An antibody Fv against a fatty-acid binding protein from Plakobranchidae

The starting design is an antibody Fv, with a heavy chain (HC) and a light chain (LC), set against a cytosolic fatty-acid binding protein domain from Plakobranchidae. All structures and binding outcomes here are computed, and none has been measured.

Target: MEALHGKWKLDKSKNINVEEFLTAQGYPQDLVAQVSASEGTFEATPDNGKTRVVITSSGQPSTSHLVTLDEPFQLSTPEGIVLTCKCTLEGQGRFREHYSNAAQGVEFTTVREVKGKTMKTETTAKGGCMTQVFNKV

Starting design: VH: EVQLVESGGGLVQPGGSLRLSCAASGFTLSLYDMHWVRQAPGKGLEWVGALYLFDRNYYNSNLKSRFTISRDTSKNTVYLQMNSLRAEDTAVYYCARQRGLFARAGMAYWGQGTLVTVSS VL: DIQMTQSPSSLSASVGDRVTITCRASESVGYNFSWYQQKPGKAPKLLIYNADDLKSGVPSRFSGSGSGTDFTLTISSLQPEDFATYYCKQYHRNTYTFGQGTKVEIK

In silico complex, binder last:
């Protein structure tokens, strides 16, 4: 988790397939362009043996949650949907994150990789994959 | 268990108004997109509209000026207000909920429908 | 406005036949696609969601395929209880559209 510590800002110019991915998942279409255009930050800090992650996105309240590697945790979306989440270390600065809510038909996987001051995410679900890039600030 | 029960159908004159109700049970109404779907006698299914999360309304483009979908979460009930009714609005009206949050999950829960007849 | 073309509008088949029904969307809908069965006087019943996922309790002789614009429902060996009308449904740009329906009748 130490590789993730710090504050990271989304570089929207490097988005790959974000709108296409959200559309393919059936995300509310009137919100797809807004979400794709949003500014966003990811901030990870140590918190009493765990890692606190704070995520901001334009036009939405910030979210905060605690992560422990290899242990399931819960994340509430702004819509009030609870996701079961698990983060696994795959290598130096490389993480695999699994998210699901079976009752809601939600399942996706994010691979997060830090190289220097760049953090790249690849999110995959049935029928698509999207890429986002963050720069350390 | 998830249940949807439509009510409020009946005979109405052209130009009249009618409000249909869909009483929902077995789930939290505000967490799901709720739909109205109609079927004219001997015809196929036609999507009327939906009330999406965050109270966003979308309608079949031919109907949106005359029909309004709303909800009362305290009564766990969805409404379809129909105005300026025409003979071609005669149909069985179904209330439906998706299996899950996203459109790809399909409409798994349907009521039994309520008949609206628009006739002079 | 997206157009949905469902084919055929009707067909006659015998018990044991393989039946194929198709739908074409005028624009890509990805996997935002489902199939429904309806018998006279009843509400529709979901068969296939997410284009090719079988709903729990639906017999395995039903299958869905396709993504994007072209979708197929297959009944591998038609049974007496399968004589019904079948509808496809898509989601695109905040709106839903059903196909016109396919009536499957006994030959």
């Amino acid at each position: 988790m130490e590789a993730l510590h710090g504050k990271w800002k989304l570089d929207k110019s490097k988005n790959i397939n974000v709108e296409e991915f959200l559309t393919a998942q059936g995300y509310p279409q009137d919100l797809v362009a807004q979400v794709s255009a949003s500014e966003g930050t990811f901030e990870a800090t140590p918190d009493n043996g765990k890692t606190r992650v704070v995520i901001t996105s334009s036009g939405q309240p910030s979210t905060s949650h605690l992560v422990t590697l290899d242990e399931p945790f819960q994340l509430s979306t702004p819509e009030g949907i609870v996701l079961t989440c698990k983060c696994t270390l795959e290598g130096q600065g490389r993480f695999r994150e699994h998210y699901s809510n079976a009752a809601q038909g939600v399942e996706f996987t994010t691979v997060r990789e830090v190289k220097g001051k760049t953090m790249k995410t690849e999110t995959t679900a049935k029928g698509g994959c999207m890429t986002q890039v963050f720069n350390k600030v | 268990e998830v249940q949807l029960v439509e009510s409020g159908g009946g005979l109405v004159q052209p130009g009249g108004s009618l409000r249909l109700s869909c009483a929902a049970s077995g789930f939290t109404l505000s967490l799901y997109d709720m739909h109205w779907v109609r079927q004219a006698p001997g015809k196929g299914l036609e999507w009327v509209g939906a009330l999406y999360l965050f109270d966003r309304n979308y309608y079949n483009s031919n109907l949106k000026s005359r029909f309004t979908i709303s909800r009362d979460t305290s009564k766990n009930t969805v409404y379809l207000q129909m105005n300026s009714l025409r003979a071609e609005d005669t149909a069985v009206y179904y209330c439906a909920r998706q299996r899950g949050l996203f459109a790809r999950a399909g409409m798994a829960y349907w009521g039994q429908g309520t008949l609206v007849t628009v006739s002079s | 406005d997206i157009q949905m073309t469902q084919s055929p509008s009707s067909l006659s088949a015998s018990v044991g036949d393989r039946v194929t029904i198709t739908c074409r969307a005028s624009e890509s809908v990805g996997y935002n696609f489902s199939w429904y069965q309806q018998k006279p006087g009843k509400a529709p019943k979901l068969l296939i969601y997410n284009a090719d996922d079988l709903k729990s309790g639906v017999p395995s002789r039903f299958s869905g395929s396709g993504s994007g614009t072209d979708f197929t429902l297959t009944i591998s060996s038609l049974q007496p209880e399968d004589f019904a009308t079948y509808y496809c449904k898509q989601y695109h740009r905040n709106t839903y559209t059903f196909g016109q329906g396919t009536k499957v009748e006994i030959k």

Numbering is sequential along each chain, and residues without an HC or LC label belong to the target. The Fv sits over Thr23 to Leu31, where a short loop joins two helices. The HC loops also reach Glu79, Ile81, Gln104 and Val106, while LC Asp52 and LC Asp53 form salt bridges with Lys126. The starting design serves as the first lead.

Mutant 1. HC Tyr58 to Arg is paired with HC Leu101 to Ile. The tyrosine in CDR-H2 hydrogen-bonds to Asp30, and the leucine in CDR-H3 packs against Ile81 and binds Gln104 through its backbone. The modeled complex suggests that binding is about unchanged, so the lead stays. The arginine forms a salt bridge with Asp30, while the isoleucine keeps Ile81 but loses the backbone-to-backbone bond with Gln104. The mutations may be neutral or may offset each other.

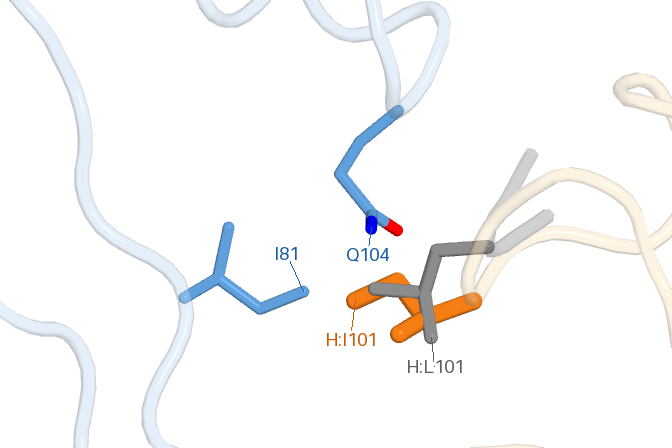
HC Leu101 to Ile beside Ile81 and Gln104, with the old side chain gray, the new one orange and target residues blue. In every panel, a dashed line is a polar contact in that particular model; the text goes by what most predictions agree on, which may be fewer bonds.

Mutant 2. HC Phe54 to Thr replaces a CDR-H2 ring lying against Glu79, and LC Asn94 to Met replaces a CDR-L3 amide bonded to the Gln29 backbone. The pair makes for a worse predicted binder and is dropped. The complex cannot be modeled reliably, so the new contacts are unknown and neither mutation can be singled out.

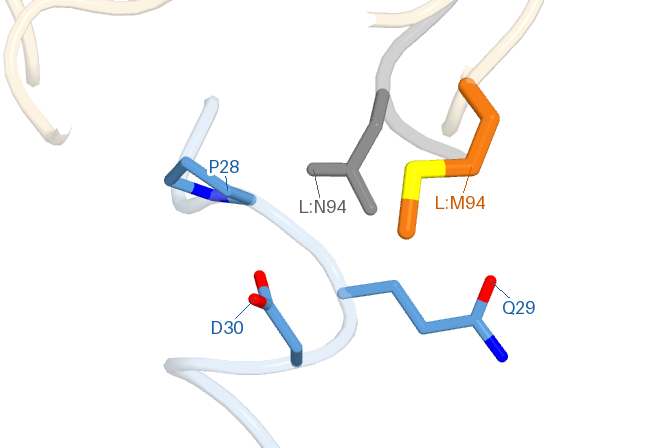
LC Asn94 to Met near Pro28, Gln29 and Asp30.

Mutant 3. HC Arg56 to Leu alters a CDR-H2 residue that packs against Asp30 and Leu31 and forms a salt bridge with Asp30. This variant is predicted to engage the target more strongly and becomes the current lead. The leucine keeps the packing without the charge pair. HC Tyr52 now meets Pro28, HC Arg104 reaches Lys126, and LC Tyr91 bonds to the Tyr27 backbone. A compact nonpolar side chain probably suits the surface around Leu31, and an exposed salt bridge often contributes little because water competes for both charges.

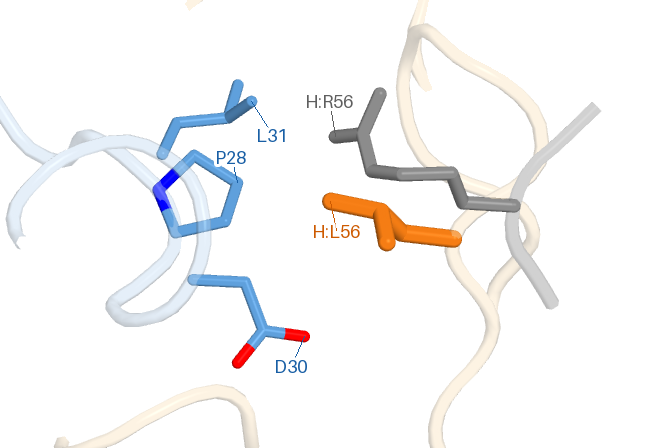
HC Arg56 to Leu beside Pro28, Asp30 and Leu31.

Mutant 4. LC Asn94 to Asp puts a charge on the residue that rests against Gln29 and bonds to its backbone. Versus the current lead, the mutant is expected to bind better, and it is carried forward. The aspartate keeps those contacts, and LC Arg93 gains a hydrogen bond to Gln29. The carboxylate may be a stronger hydrogen-bond acceptor or may help orient the neighboring arginine.

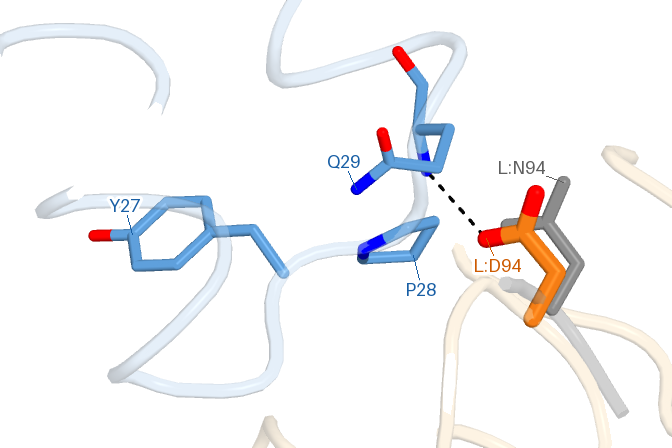
LC Asn94 to Asp beside Tyr27, Pro28 and Gln29.

Mutant 5. HC Arg104 to His is combined with LC Asn50 to Ser. The arginine in CDR-H3 hydrogen-bonds to Gln25 and the Lys126 backbone, and the asparagine in CDR-L2 contacts Lys126. Carrying both mutations, the Fv is predicted to bind like the current lead, and neither is kept. The histidine only packs against Gln25, while the serine preserves the Lys126 contacts. The arginine's hydrogen bonds seem dispensable, although new packing by HC Leu56 on Pro28 and HC Leu101 on Val106 may compensate.

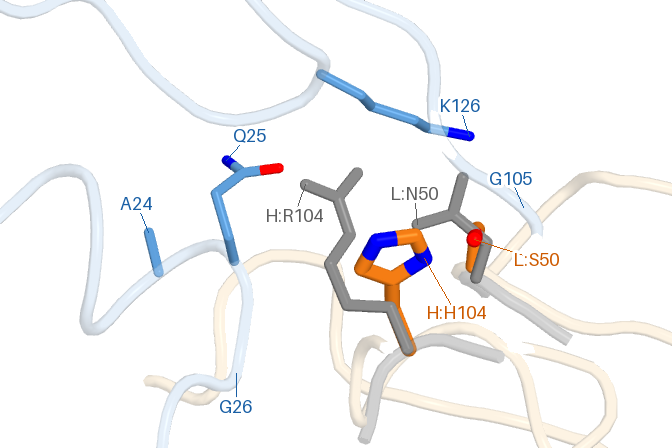
HC Arg104 to His and LC Asn50 to Ser, with Ala24, Gln25, Gly26, Gly105 and Lys126.

Mutant 6. HC Tyr52 to Arg changes a CDR-H2 contact with Pro28, and HC Arg104 to Tyr changes the contact with Gln25 and Lys126. Here the pair raises predicted binding and becomes the current lead. HC Arg52 stays against Pro28 and bonds to the Gly26 backbone. HC Tyr104 keeps its packing on Gln25 and bonds to the Gly105 backbone, while LC Tyr91 loses its bond to Tyr27. The new backbone bonds plausibly help, but the gain cannot be assigned to either mutation.

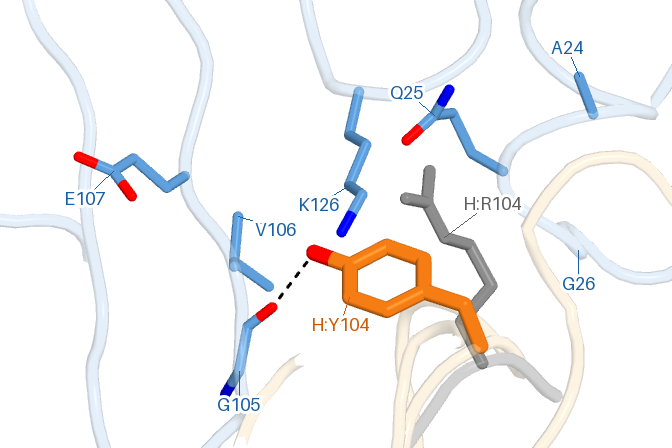
HC Arg104 to Tyr among Ala24 to Gly26, Gly105 to Glu107, and Lys126.

Mutant 7. HC Phe54 to Tyr adds a hydroxyl to a ring that now touches Leu31 and Glu79. The modeled complex suggests no real change in binding, and the phenylalanine stays. The tyrosine packs the same way, and its hydroxyl finds no evident partner.

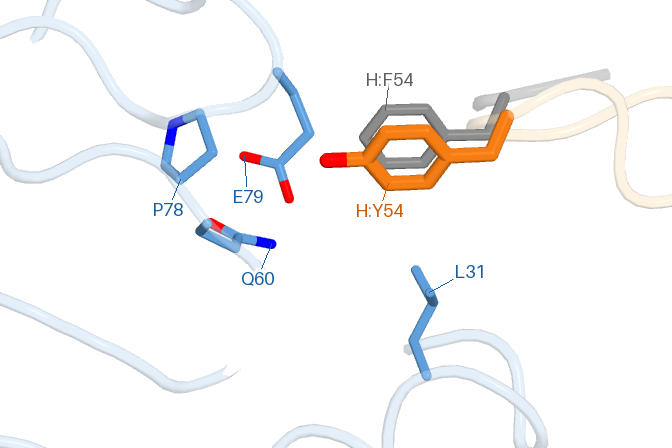
HC Phe54 to Tyr with Leu31, Gln60, Pro78 and Glu79.

Mutant 8. HC Phe102 to Val shrinks a CDR-H3 residue packed against Gln25, Tyr27 and Val106, and LC Asp94 to Ser shortens the contact with Gln29. Together they make for a far worse predicted binder and are discarded. The valine reaches only Gln25. The serine keeps the backbone bond to Gln29 but no longer packs there, and LC Arg93 loses its bond to Gln29. Either side chain may be too short for its site.

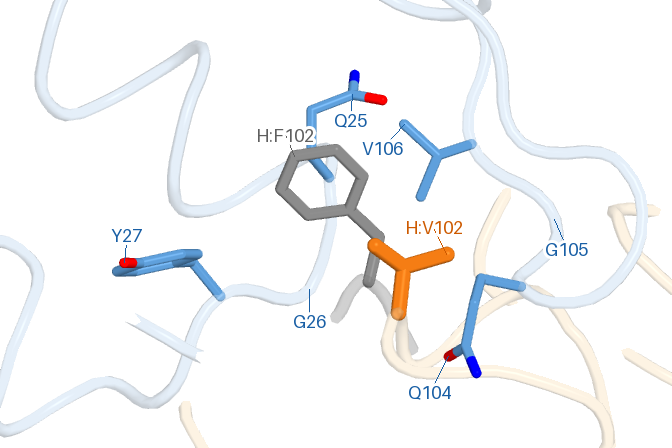
HC Phe102 to Val with Gln25 to Tyr27 and Gln104 to Val106.

Mutant 9. HC Phe102 to Leu replaces the same ring, and HC Tyr104 to Pro replaces the residue touching Gln25 and Gly105. This variant is predicted to engage the target more strongly and becomes the current lead. The leucine gives up Val106 but, unlike valine, still reaches Tyr27. The proline packs against Gln25 and Gly26. Contacts are also lost elsewhere, including HC Leu53 and HC Leu101 with Glu79, so contacts alone do not explain the gain. Proline may stiffen CDR-H3 in a favorable shape, but it is not tested separately.

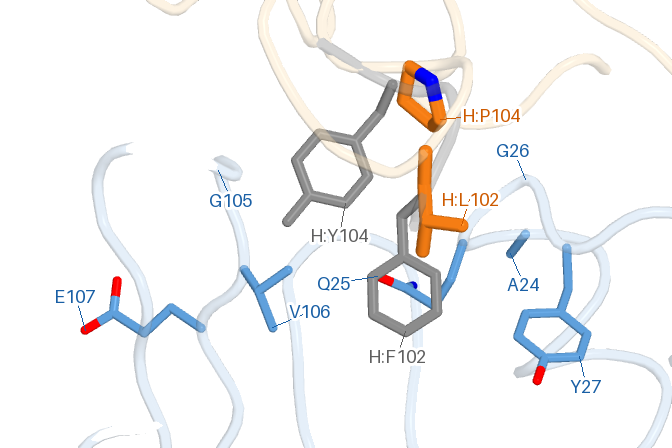
HC Phe102 to Leu and HC Tyr104 to Pro, with Ala24 to Tyr27 and Gly105 to Glu107.

Mutant 10. HC Ala105 to Arg enlarges a CDR-H3 residue that has no consistent target contact. The mutant is expected to bind worse than the current lead and is dropped. The arginine only grazes Gly105. HC Arg99 gains contact with Gln104, but HC Leu53 leaves Leu31 and LC Tyr91 leaves Gly26, suggesting that the added bulk shifts the surrounding loops.

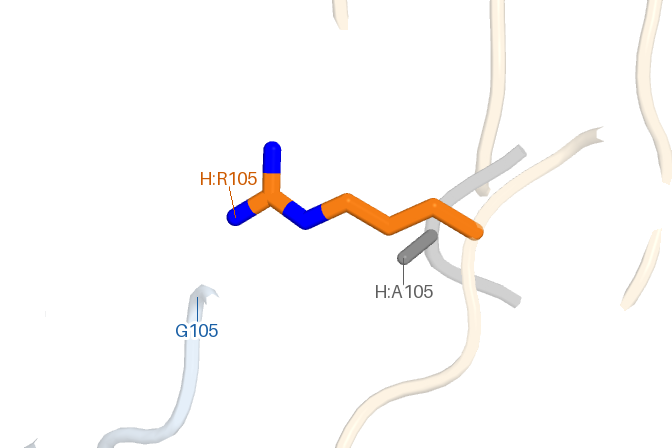
HC Ala105 to Arg near Gly105.

Mutant 11. HC Phe54 to Tyr is tried on the updated lead, where the ring still meets Leu31 and Glu79. Carrying it, the Fv is predicted to bind about as well as before, and the lead stays. The contacts are again unchanged, so the ring appears to do the work with or without a hydroxyl.

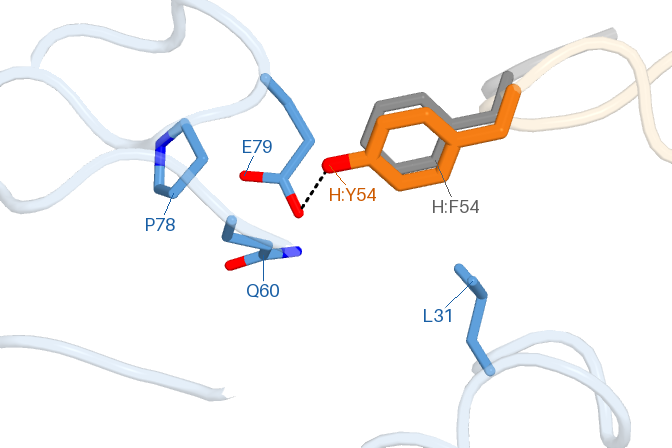
HC Phe54 to Tyr beside Leu31, Gln60, Pro78 and Glu79.

Mutant 12. HC Arg99 to Met is combined with HC Ala105 to Arg, both in CDR-H3. The original arginine only brushes Ala102, Ala103 and Gly105, and the alanine makes no lasting contact. Here the pair lowers predicted binding and is not kept. The methionine remains peripheral, and the new arginine packs against Gly26. Despite some new packing elsewhere, HC Leu53 again leaves Leu31, HC Phe54 leaves Glu79, and LC Asn32 loses its bond to the Ala24 backbone. Given mutant 10, HC Arg105 is the likelier cause.

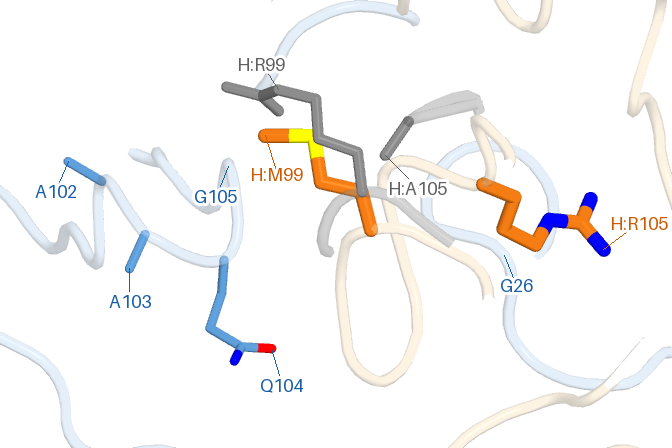
HC Arg99 to Met and HC Ala105 to Arg, with Gly26 and Ala102 to Gly105.

Mutant 13. LC Tyr31 to Phe removes the hydroxyl from a CDR-L1 ring lying against Lys126 and Gly127. The modeled complex suggests similar binding, and the tyrosine stays. Phenylalanine makes the same contacts, so the hydroxyl probably adds little.

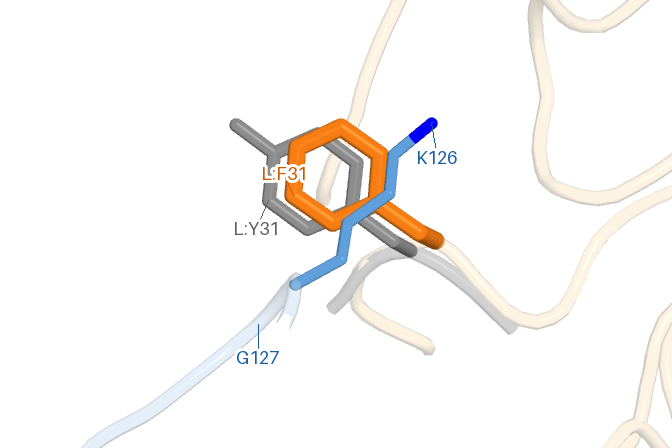
LC Tyr31 to Phe beside Lys126 and Gly127.

Mutant 14. HC Thr28 to Ser trims a CDR-H1 residue with no regular target contact. It makes for an essentially unchanged predicted binder and is not adopted. The serine also stays clear of the target, which likely explains the result.

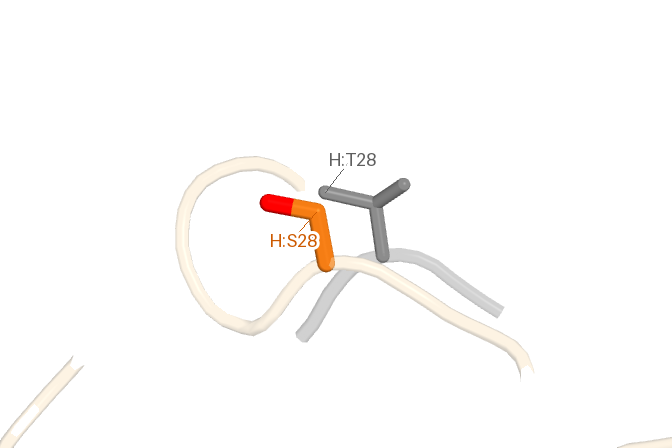
HC Thr28 to Ser, with no target residue close enough to be drawn.

The best design overall is mutant 9, which has a confidently modeled interface and is predicted to bind far better than the start. It carries HC Tyr52 to Arg, HC Arg56 to Leu, HC Phe102 to Leu, HC Arg104 to Pro and LC Asn94 to Asp.

Final design: VH: EVQLVESGGGLVQPGGSLRLSCAASGFTLSLYDMHWVRQAPGKGLEWVGALRLFDLNYYNSNLKSRFTISRDTSKNTVYLQMNSLRAEDTAVYYCARQRGLLAPAGMAYWGQGTLVTVSS VL: DIQMTQSPSSLSASVGDRVTITCRASESVGYNFSWYQQKPGKAPKLLIYNADDLKSGVPSRFSGSGSGTDFTLTISSLQPEDFATYYCKQYHRDTYTFGQGTKVEIK

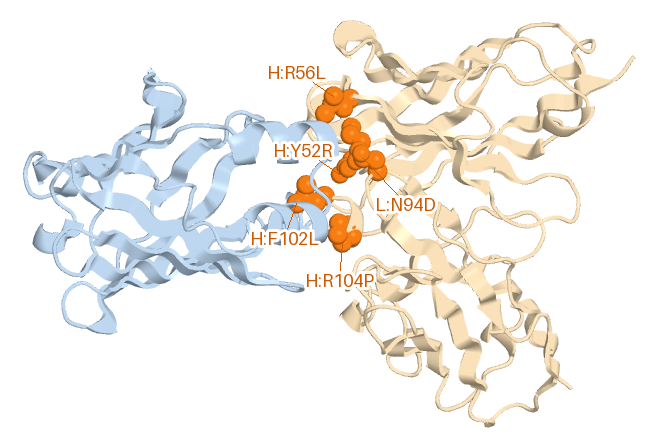
The whole final complex, with the target pale blue, the Fv pale orange and side chains that differ from the start as orange spheres.

For this target, the predictions favor nonpolar cover over Pro28 and Leu31, supplied by HC Leu53, HC Leu56 and an aromatic ring at HC 54. Salt bridges to Asp30 show no clear benefit. Around Gln25 to Tyr27, they favor a hydrophobic residue at HC 102 long enough to reach Tyr27, proline at HC 104, and HC Arg52 bonded to the Gly26 backbone, although each was tested only in combination. At Gln29, they favor a short acid at LC 94 beside LC Arg93.

The modeled interface also retains HC Tyr32 and HC Leu101 at Gln104, and an aromatic ring at LC 31 with LC Asp52 and LC Asp53 around Lys126. The predictions argue against arginine at HC 105, against shortening HC 102 and LC 94 together, and against pairing threonine at HC 54 with methionine at LC 94.